User: One glutamate on my target, a YopX protein domain-containing protein from Flavobacterium, meets three side chains of my nanobody. What surrounds it?

Target: MKYKDELVFIDNETGEKLIFNFNTWIEVIKGIIVKYTNKDSLEAEDLIMKRNFLMPETYNQVIFYSHDTEYHWAMLLVYGDNYWLNGINSDEPIDYLEWDQEYRKVNSLKEESFEFV

Starting nanobody: QVQLQESGGGLVQAGGSLRLTCALSERTISSYVLGWFRQPPGKEREFVASLKWRTESAHYTDSVKGRFTISRDNAENTLYLQMNSLKTEDTAVYYCAATKNQLARYASDYDYWGQGTQVTVSS

Structure prediction before any mutation:
């Protein structure tokens, strides 16, 4: 697995630091696919691999991944662009907050996928 | 779509306190970043504080650290700004805002805005 946590990026203009927990982000997306869609773990892994999330090298590349929630990224992978127009609800499930917290805990993932330092 | 409504503004003496409330629509926003911004008279809107709804992780602009506290009540679907030790320079229209952007920093990063509530701090 080539995804890593604790990647540090610095905005060259402001000196602002952020931490991207790339492995955590990918694993949460995978967990959402398995929990909230008909896909199993192998299918979720295949969708993630097909999307080919590149390891970011710059601050702006991390900003790109941060524009949407893990839930929205998961739904895009399974159902495609504009999925909410095709009867798939874009709102997070009512139990999402509780599920996300437990999922990160039991899988020893970082509490945040994106952090400012 | 998220709808936001601020309340709790008013006139207060320097050194006093106010608590602003931002009522959110009935939608779940657990992965959103929520923020408070303010627009002082004759100035541009500026960042005050932000909070990640899920973790309650908060960030503050330097001029309010130690005086202001951002918080939320998940059951009431409400964001708060507790403002203590108020100064005349805190006089502004205060706005709450929300976004799915996980690294929101600037007003331009926020998608949904309330209409604002006036806070006036007199000496």
């Amino acid at each position: 697995m080539k995804y890593k946590d604790e990647l540090v990026f610095i905005d060259n203009e402001t000196g602002e630091k952020l931490i991207f927990n790339f492995n955590t982000w990918i694993e949460v997306i995978k967990g959402i696919i398995v929990k909230y869609t008909n896909k199993d773990s192998l299918e979720a892994e295949d969708l993630i691999m097909k999307r080919n999330f590149l390891m970011p090298e710059t601050y702006n590349q991390v900003i790109f991944y941060s524009h949407d929630t893990e839930y929205h990224w998961a739904m895009l992978l399974v159902y495609g662009d504009n999925y909410w127009l095709n009867g798939i609800n874009s709102d997070e499930p009512i139990d999402y907050l509780e599920w996300d917290q437990e999922y990160r805990k039991v899988n020893s993932l970082k509490e945040e996928s994106f952090e400012f330092v | 779509q998220v709808q936001l409504q601020e309340s709790g503004g008013g006139l207060v003496q320097a050194g006093g306190s106010l608590r602003l409330t931002c009522a959110l629509s009935e939608r779940t926003i657990s992965s959103y970043v929520l923020g408070w911004f303010r627009q002082p008279p004759g100035k541009e809107r500026e960042f005050v504080a932000s909070l990640k709804w899920r973790t309650e992780s908060a960030h503050y602009t330097d001029s309010v650290k130690g005086r202001f506290t951002i918080s939320r009540d998940n059951a009431e679907n409400t964001l708060y700004l507790q403002m203590n030790s108020l100064k005349t320079e805190d006089t502004a229209v205060y706005y709450c805002a929300a976004t799915k952007n996980q690294l929101a920093r600037y007003a331009s990063d926020y998608d949904y805005w309330g209409q604002g509530t006036q806070v006036t701090v007199s000496s």

Reply: That is target Glu112, contacted by binder Lys52, Arg54 and Thr55. The site is largely acidic, with a hydrophobic patch around target Ile63, Phe114 and Phe116. Numbering is sequential along each chain, not an antibody scheme. All structures and outcomes here are computed, with no experimental check.

User: Which way does p.Ser57Ala, in CDR2, shift predicted affinity?

Reply: Neither way; predicted affinity is about unchanged. Serine and alanine both only graze target Glu112, so the hydroxyl seems to add little. The starting design remains the incumbent, the best so far, on which each candidate is built.

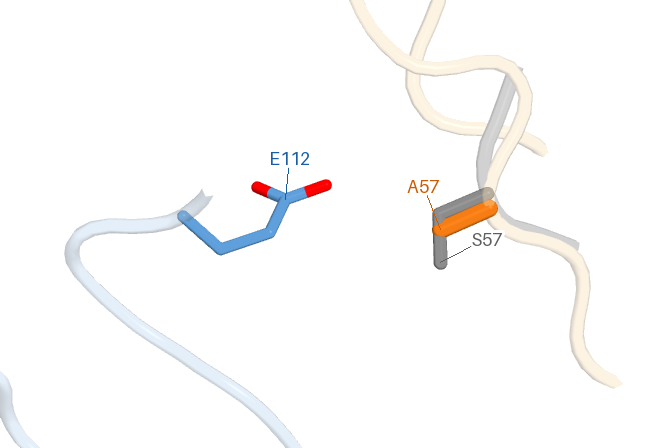
p.Ser57Ala beside target Glu112, with the old side chain gray, the new one orange and the target blue. These views use one predicted model apiece and draw its polar contacts as dashes; the text goes by what most predictions agree on, which may be fewer bonds.

User: Would p.Lys52Arg, in CDR2, strengthen the modelled grip?

Reply: No, predicted binding stays roughly level. Arginine keeps the salt bridge to target Glu112 and the hydrogen bond to the Phe114 backbone, which may explain the tie. Packing against Glu112 disappears, while binder Leu103 picks up target Leu18. Lysine stays.

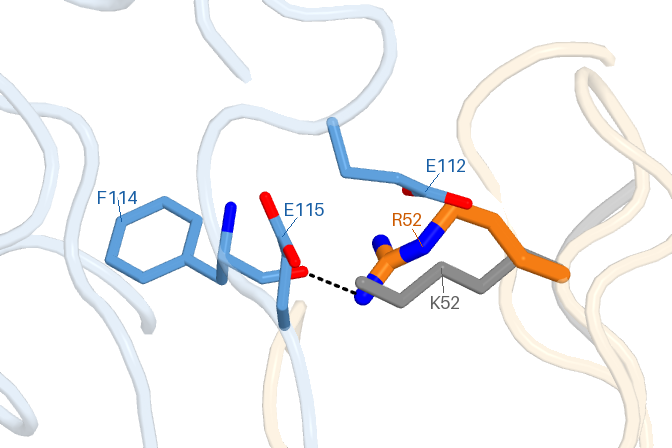
p.Lys52Arg with target Glu112, Phe114 and Glu115.

User: Assume p.Arg27Thr is introduced in CDR1. Is binding predicted to drop?

Reply: No, it is predicted to hold. Arginine forms a salt bridge with target Asp91, whereas threonine makes no lasting contact, so that bridge appears dispensable. The incumbent is unchanged.

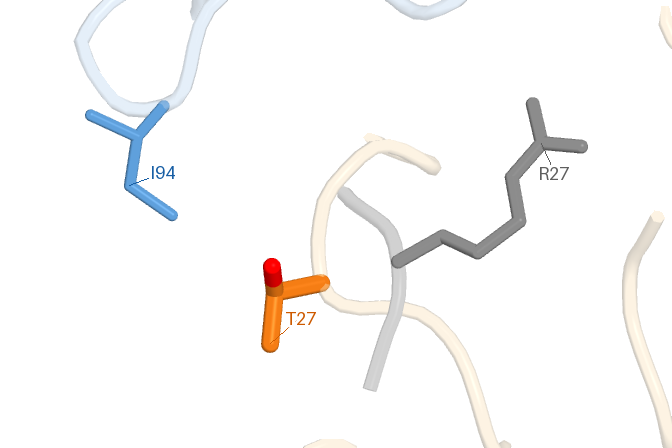
p.Arg27Thr near target Ile94, with the old binder superimposed on the new pose.

User: Where does p.Arg54Gln/p.Arg105Asn, spanning CDR2 and CDR3, send predicted affinity?

Reply: Sharply downward in the prediction, so it is discarded. Binder Arg54 originally pairs with target Asp100 and Glu112, and binder Arg105 with target Asp11 and Glu16. The candidate cannot be placed reliably. Removing both positive charges is a plausible cause, but neither substitution can be blamed alone.

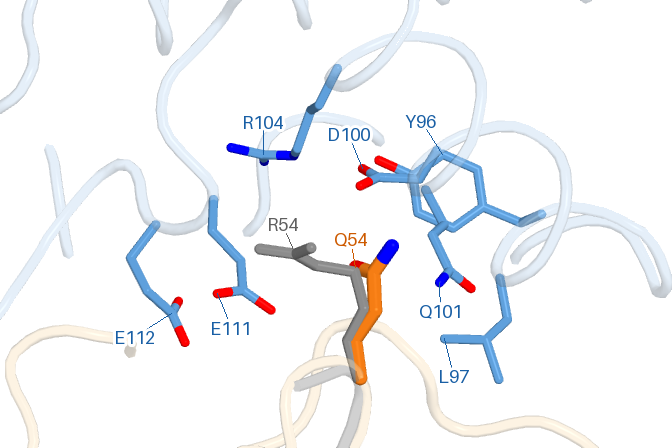
p.Arg54Gln overlaid on the earlier pose, among target Leu97, Asp100, Arg104 and Glu112.

User: Would p.Ser31Asn, in CDR1, tighten predicted binding?

Reply: No, it greatly weakens the modelled grip. Serine rests against target Thr69 and hydrogen-bonds to Glu92 through both backbone and side chain. Asparagine yields no dependable pose; perhaps its larger amide cannot fit that arrangement. Serine stays.

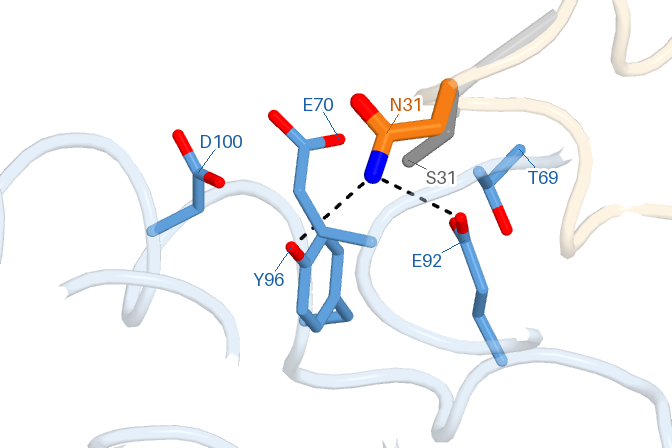
p.Ser31Asn with target Thr69, Glu70 and Glu92.

User: Suppose p.Lys52Gly/p.Leu103Tyr goes into CDR2 and CDR3. Is binding predicted to drop?

Reply: Yes, predicted to drop steeply, and the incumbent stands. Binder Lys52 holds target Glu112, while binder Leu103 nestles against target Ile63, Ser66, Phe114 and Phe116. The candidate's placement is uncertain. Glycine removes a charge and tyrosine may crowd the patch, but their effects cannot be separated.

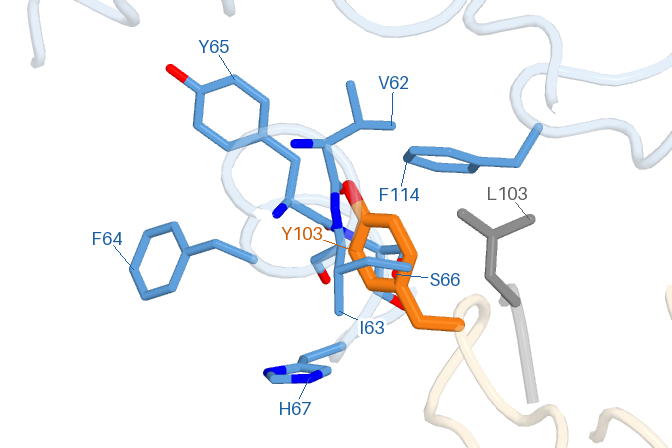
p.Leu103Tyr overlaid on the earlier pose, beside target Ile63, Ser66 and Phe114.

User: In which direction does p.Thr55Tyr, in CDR2, move predicted affinity?

Reply: Downward; a large loss is expected. Threonine lies against target Glu111 and Glu112 and hydrogen-bonds to the latter. With tyrosine, no trustworthy pose emerges, possibly because the ring is too bulky here. Threonine is retained.

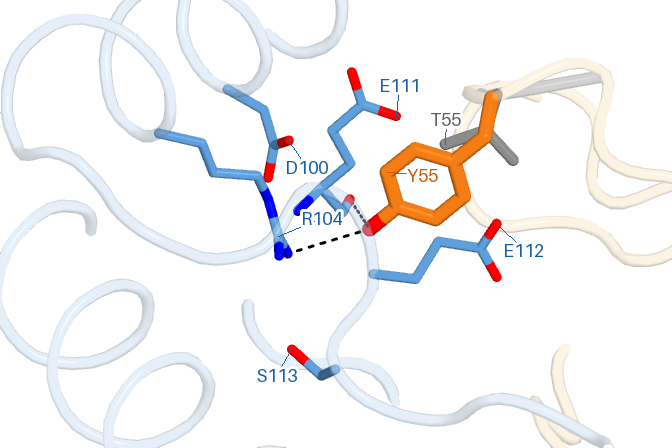
p.Thr55Tyr with target Arg104, Glu111 and Glu112.

User: Would p.Glu26Lys, in CDR1, strengthen the computed grip?

Reply: Yes, it strengthens predicted binding. Glutamate has no steady partner, whereas lysine forms a salt bridge with target Asp91. Reversing the charge probably suits this acidic loop. This candidate becomes the incumbent.

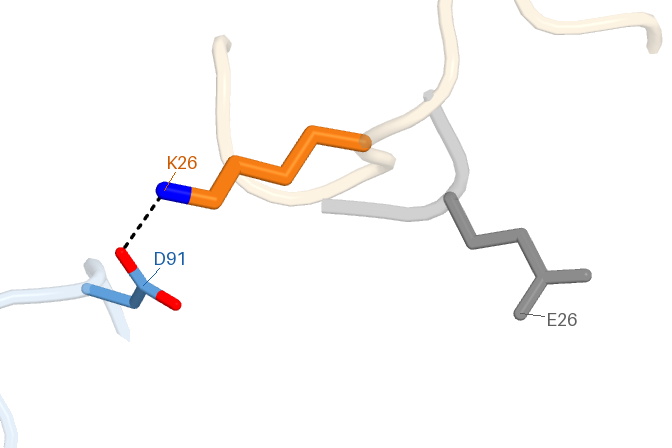
p.Glu26Lys beside target Asp91.

User: With p.Arg105Lys in CDR3, is binding predicted to fall?

Reply: No, it is predicted to stay level. Arginine bridges target Asp11 and Glu16, hydrogen-bonds to Tyr59 and leans on Phe116. Lysine keeps only the Glu16 contacts, suggesting that a positive charge there is enough. The incumbent keeps arginine.

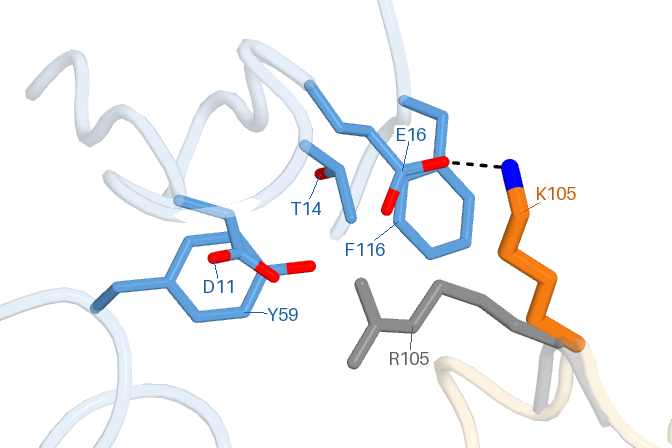
p.Arg105Lys with target Asp11, Glu16, Tyr59 and Phe116.

User: How does p.Lys100Arg, in CDR3, shift predicted affinity?

Reply: Upward; affinity is expected to rise. Lysine only rests against target Thr69. Arginine keeps that contact and adds packing and a salt bridge with target Asp68, probably because its guanidinium group reaches farther. The new incumbent carries both Lys26 and Arg100.

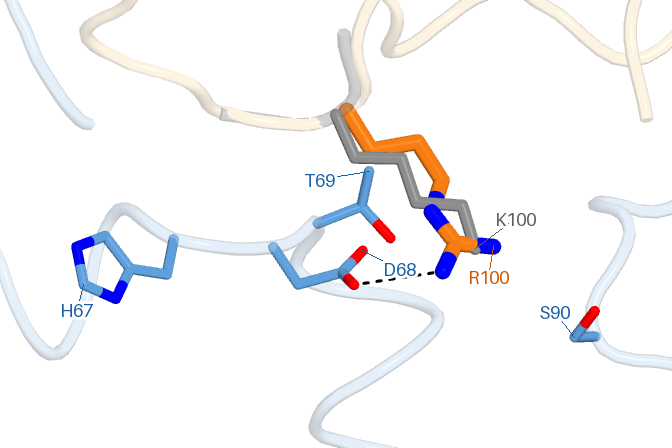
p.Lys100Arg with target His67, Asp68 and Thr69.

User: Would p.Leu103Val, in CDR3, strengthen modelled binding?

Reply: No, modelled binding stays about where it is. Valine preserves leucine's contacts with target Ile63, Ser66, Phe114 and Phe116 and adds Leu18. The patch apparently accepts either aliphatic side chain. Leucine stays.

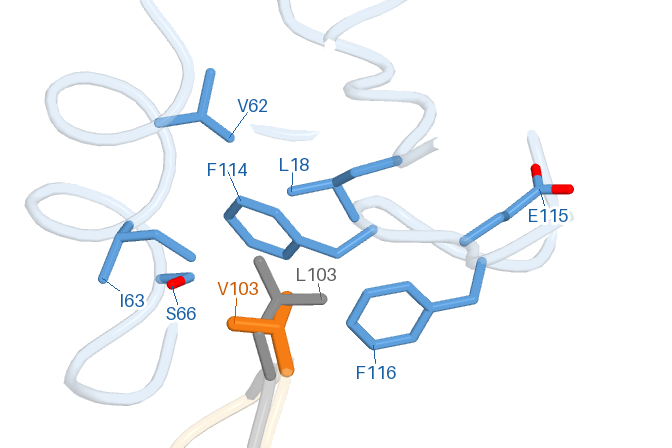
p.Leu103Val among target Leu18, Ile63, Phe114 and Phe116.

User: Assume p.Thr55Asn/p.Asn101Tyr, in CDR2 and CDR3. Is binding predicted to drop?

Reply: Yes, predicted to drop, so neither is kept. Binder Asn55 retains the hydrogen bond to target Glu112 but loses threonine's packing. Binder Tyr101 settles against target His67, which asparagine only brushes. Elsewhere, binder Leu103 gains target Glu115, while binder Arg54 stops packing against target Asp100 and Arg104. A looser CDR2 may be responsible, though neither substitution is isolated.

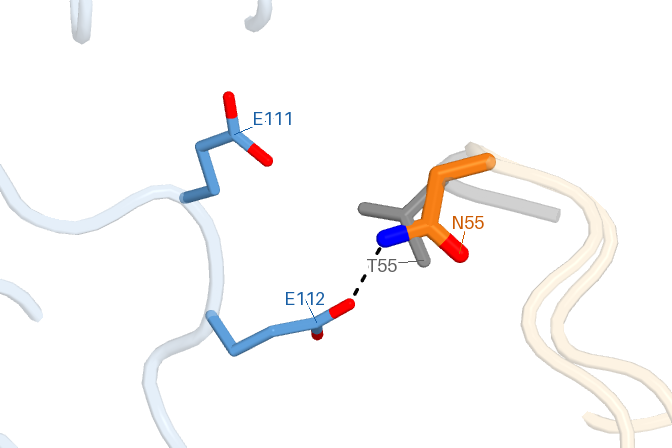
p.Thr55Asn beside target Glu111 and Glu112.

User: Which way does predicted affinity go with p.Tyr106Arg, in CDR3?

Reply: Neither way; little change is expected. Tyrosine skims target Thr14 and Glu16, and arginine finds no stable contact. Added positive charge seems to do little without a partner. The incumbent holds.

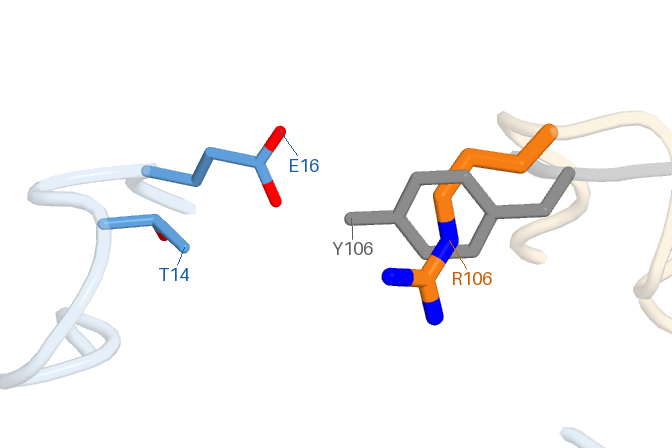
p.Tyr106Arg near target Thr14 and Glu16.

User: Would p.Ser30Asn/p.Arg54Ser, in CDR1 and CDR2, improve the modelled grip?

Reply: No, predicted binding is far weaker, and the pair is dropped. Binder Asn30 still touches target Leu97 but loses serine's hydrogen bonds to Glu92. Binder Ser54 makes only a backbone hydrogen bond to target Gln101, giving up arginine's Asp100 salt bridge, Glu111 hydrogen bond and broad packing. Losing that network is a plausible cause, although the substitutions are confounded.

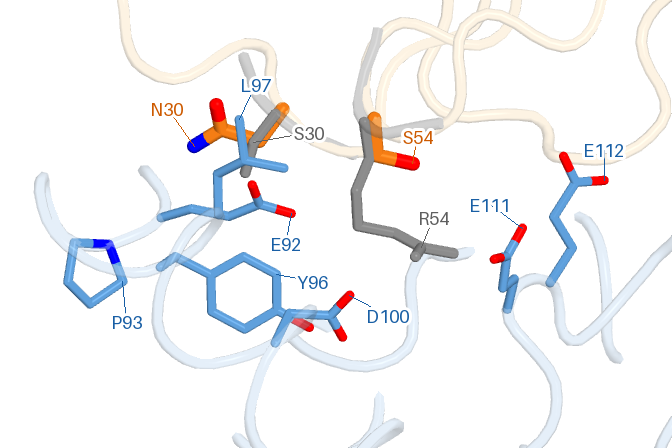
p.Ser30Asn/p.Arg54Ser with target Glu92, Leu97, Asp100 and Glu111.

User: If p.Arg100His is introduced in CDR3, is binding predicted to fall?

Reply: Yes, it is predicted to fall. Histidine hydrogen-bonds to the backbone of target His67 but forfeits the Asp68 salt bridge and the packing against Asp68 and Thr69. Shorter and mostly neutral, it probably cannot stand in for arginine, which stays.

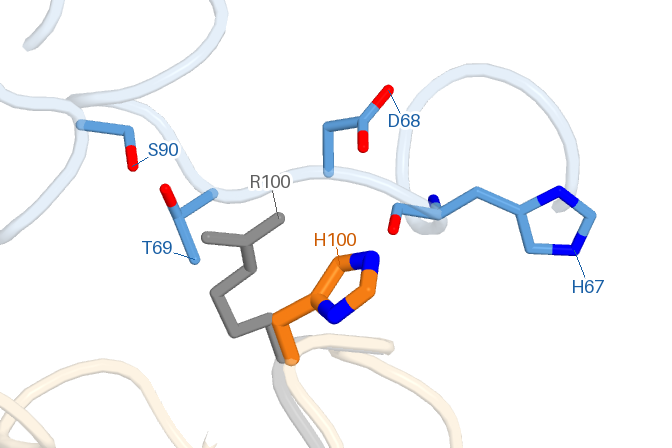
p.Arg100His with target His67, Asp68 and Thr69.

User: In which direction does p.Ser30Ala/p.Ser57Lys, in CDR1 and CDR2, shift predicted affinity?

Reply: Upward; predicted affinity rises, making this the incumbent. Binder Ala30 gives up the hydrogen bonds to target Glu92 but still touches Leu97. Binder Lys57 forms a salt bridge with target Glu115, where serine merely grazes Glu112. The bridge may outweigh the lost bonds, but the credit belongs to the pair.

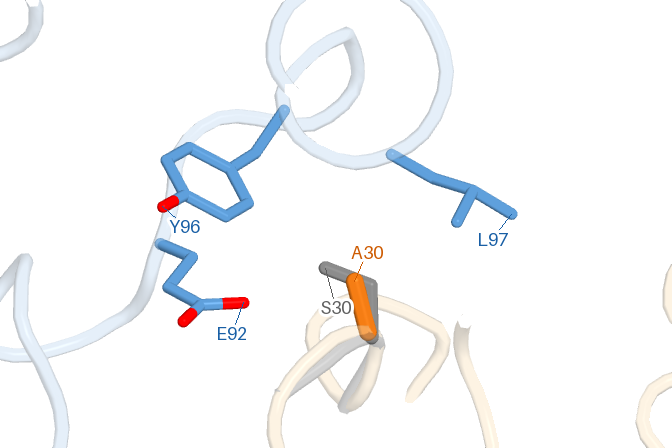
p.Ser30Ala with target Glu92, Tyr96 and Leu97.

User: Which design comes out best overall?

Reply: The one carrying p.Glu26Lys/p.Ser30Ala/p.Ser57Lys/p.Lys100Arg. It is predicted to bind far better than the start, with a confidently modelled interface.

Final nanobody: QVQLQESGGGLVQAGGSLRLTCALSKRTIASYVLGWFRQPPGKEREFVASLKWRTEKAHYTDSVKGRFTISRDNAENTLYLQMNSLKTEDTAVYYCAATRNQLARYASDYDYWGQGTQVTVSS

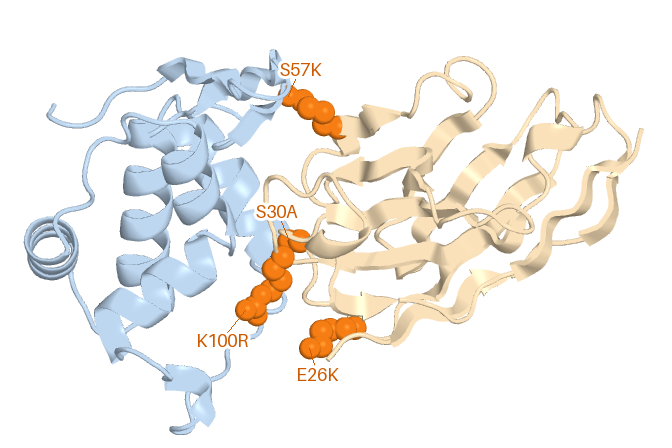
The whole final complex, with the target pale blue, the binder pale orange and the substituted side chains as orange spheres.

User: What does this target want from a binder?

Reply: The predictions favor positive side chains that reach particular target carboxylates: binder Lys26 to Asp91, Lys52 to Glu112, Arg54 to Asp100 and Glu112, Lys57 to Glu115, Arg100 to Asp68, and Arg105 to Asp11 and Glu16. Lysine or arginine serves at binder positions 52 and 105, while position 100 prefers arginine.

They also favor leucine or valine at binder position 103 against the hydrophobic patch, and the binder's small, polar Ser31 and Thr55. They argue against enlarging those two, and against the paired substitutions that strip charge from binder Lys52 or Arg54. Extra charge with no partner, as at binder position 106, brings no predicted gain.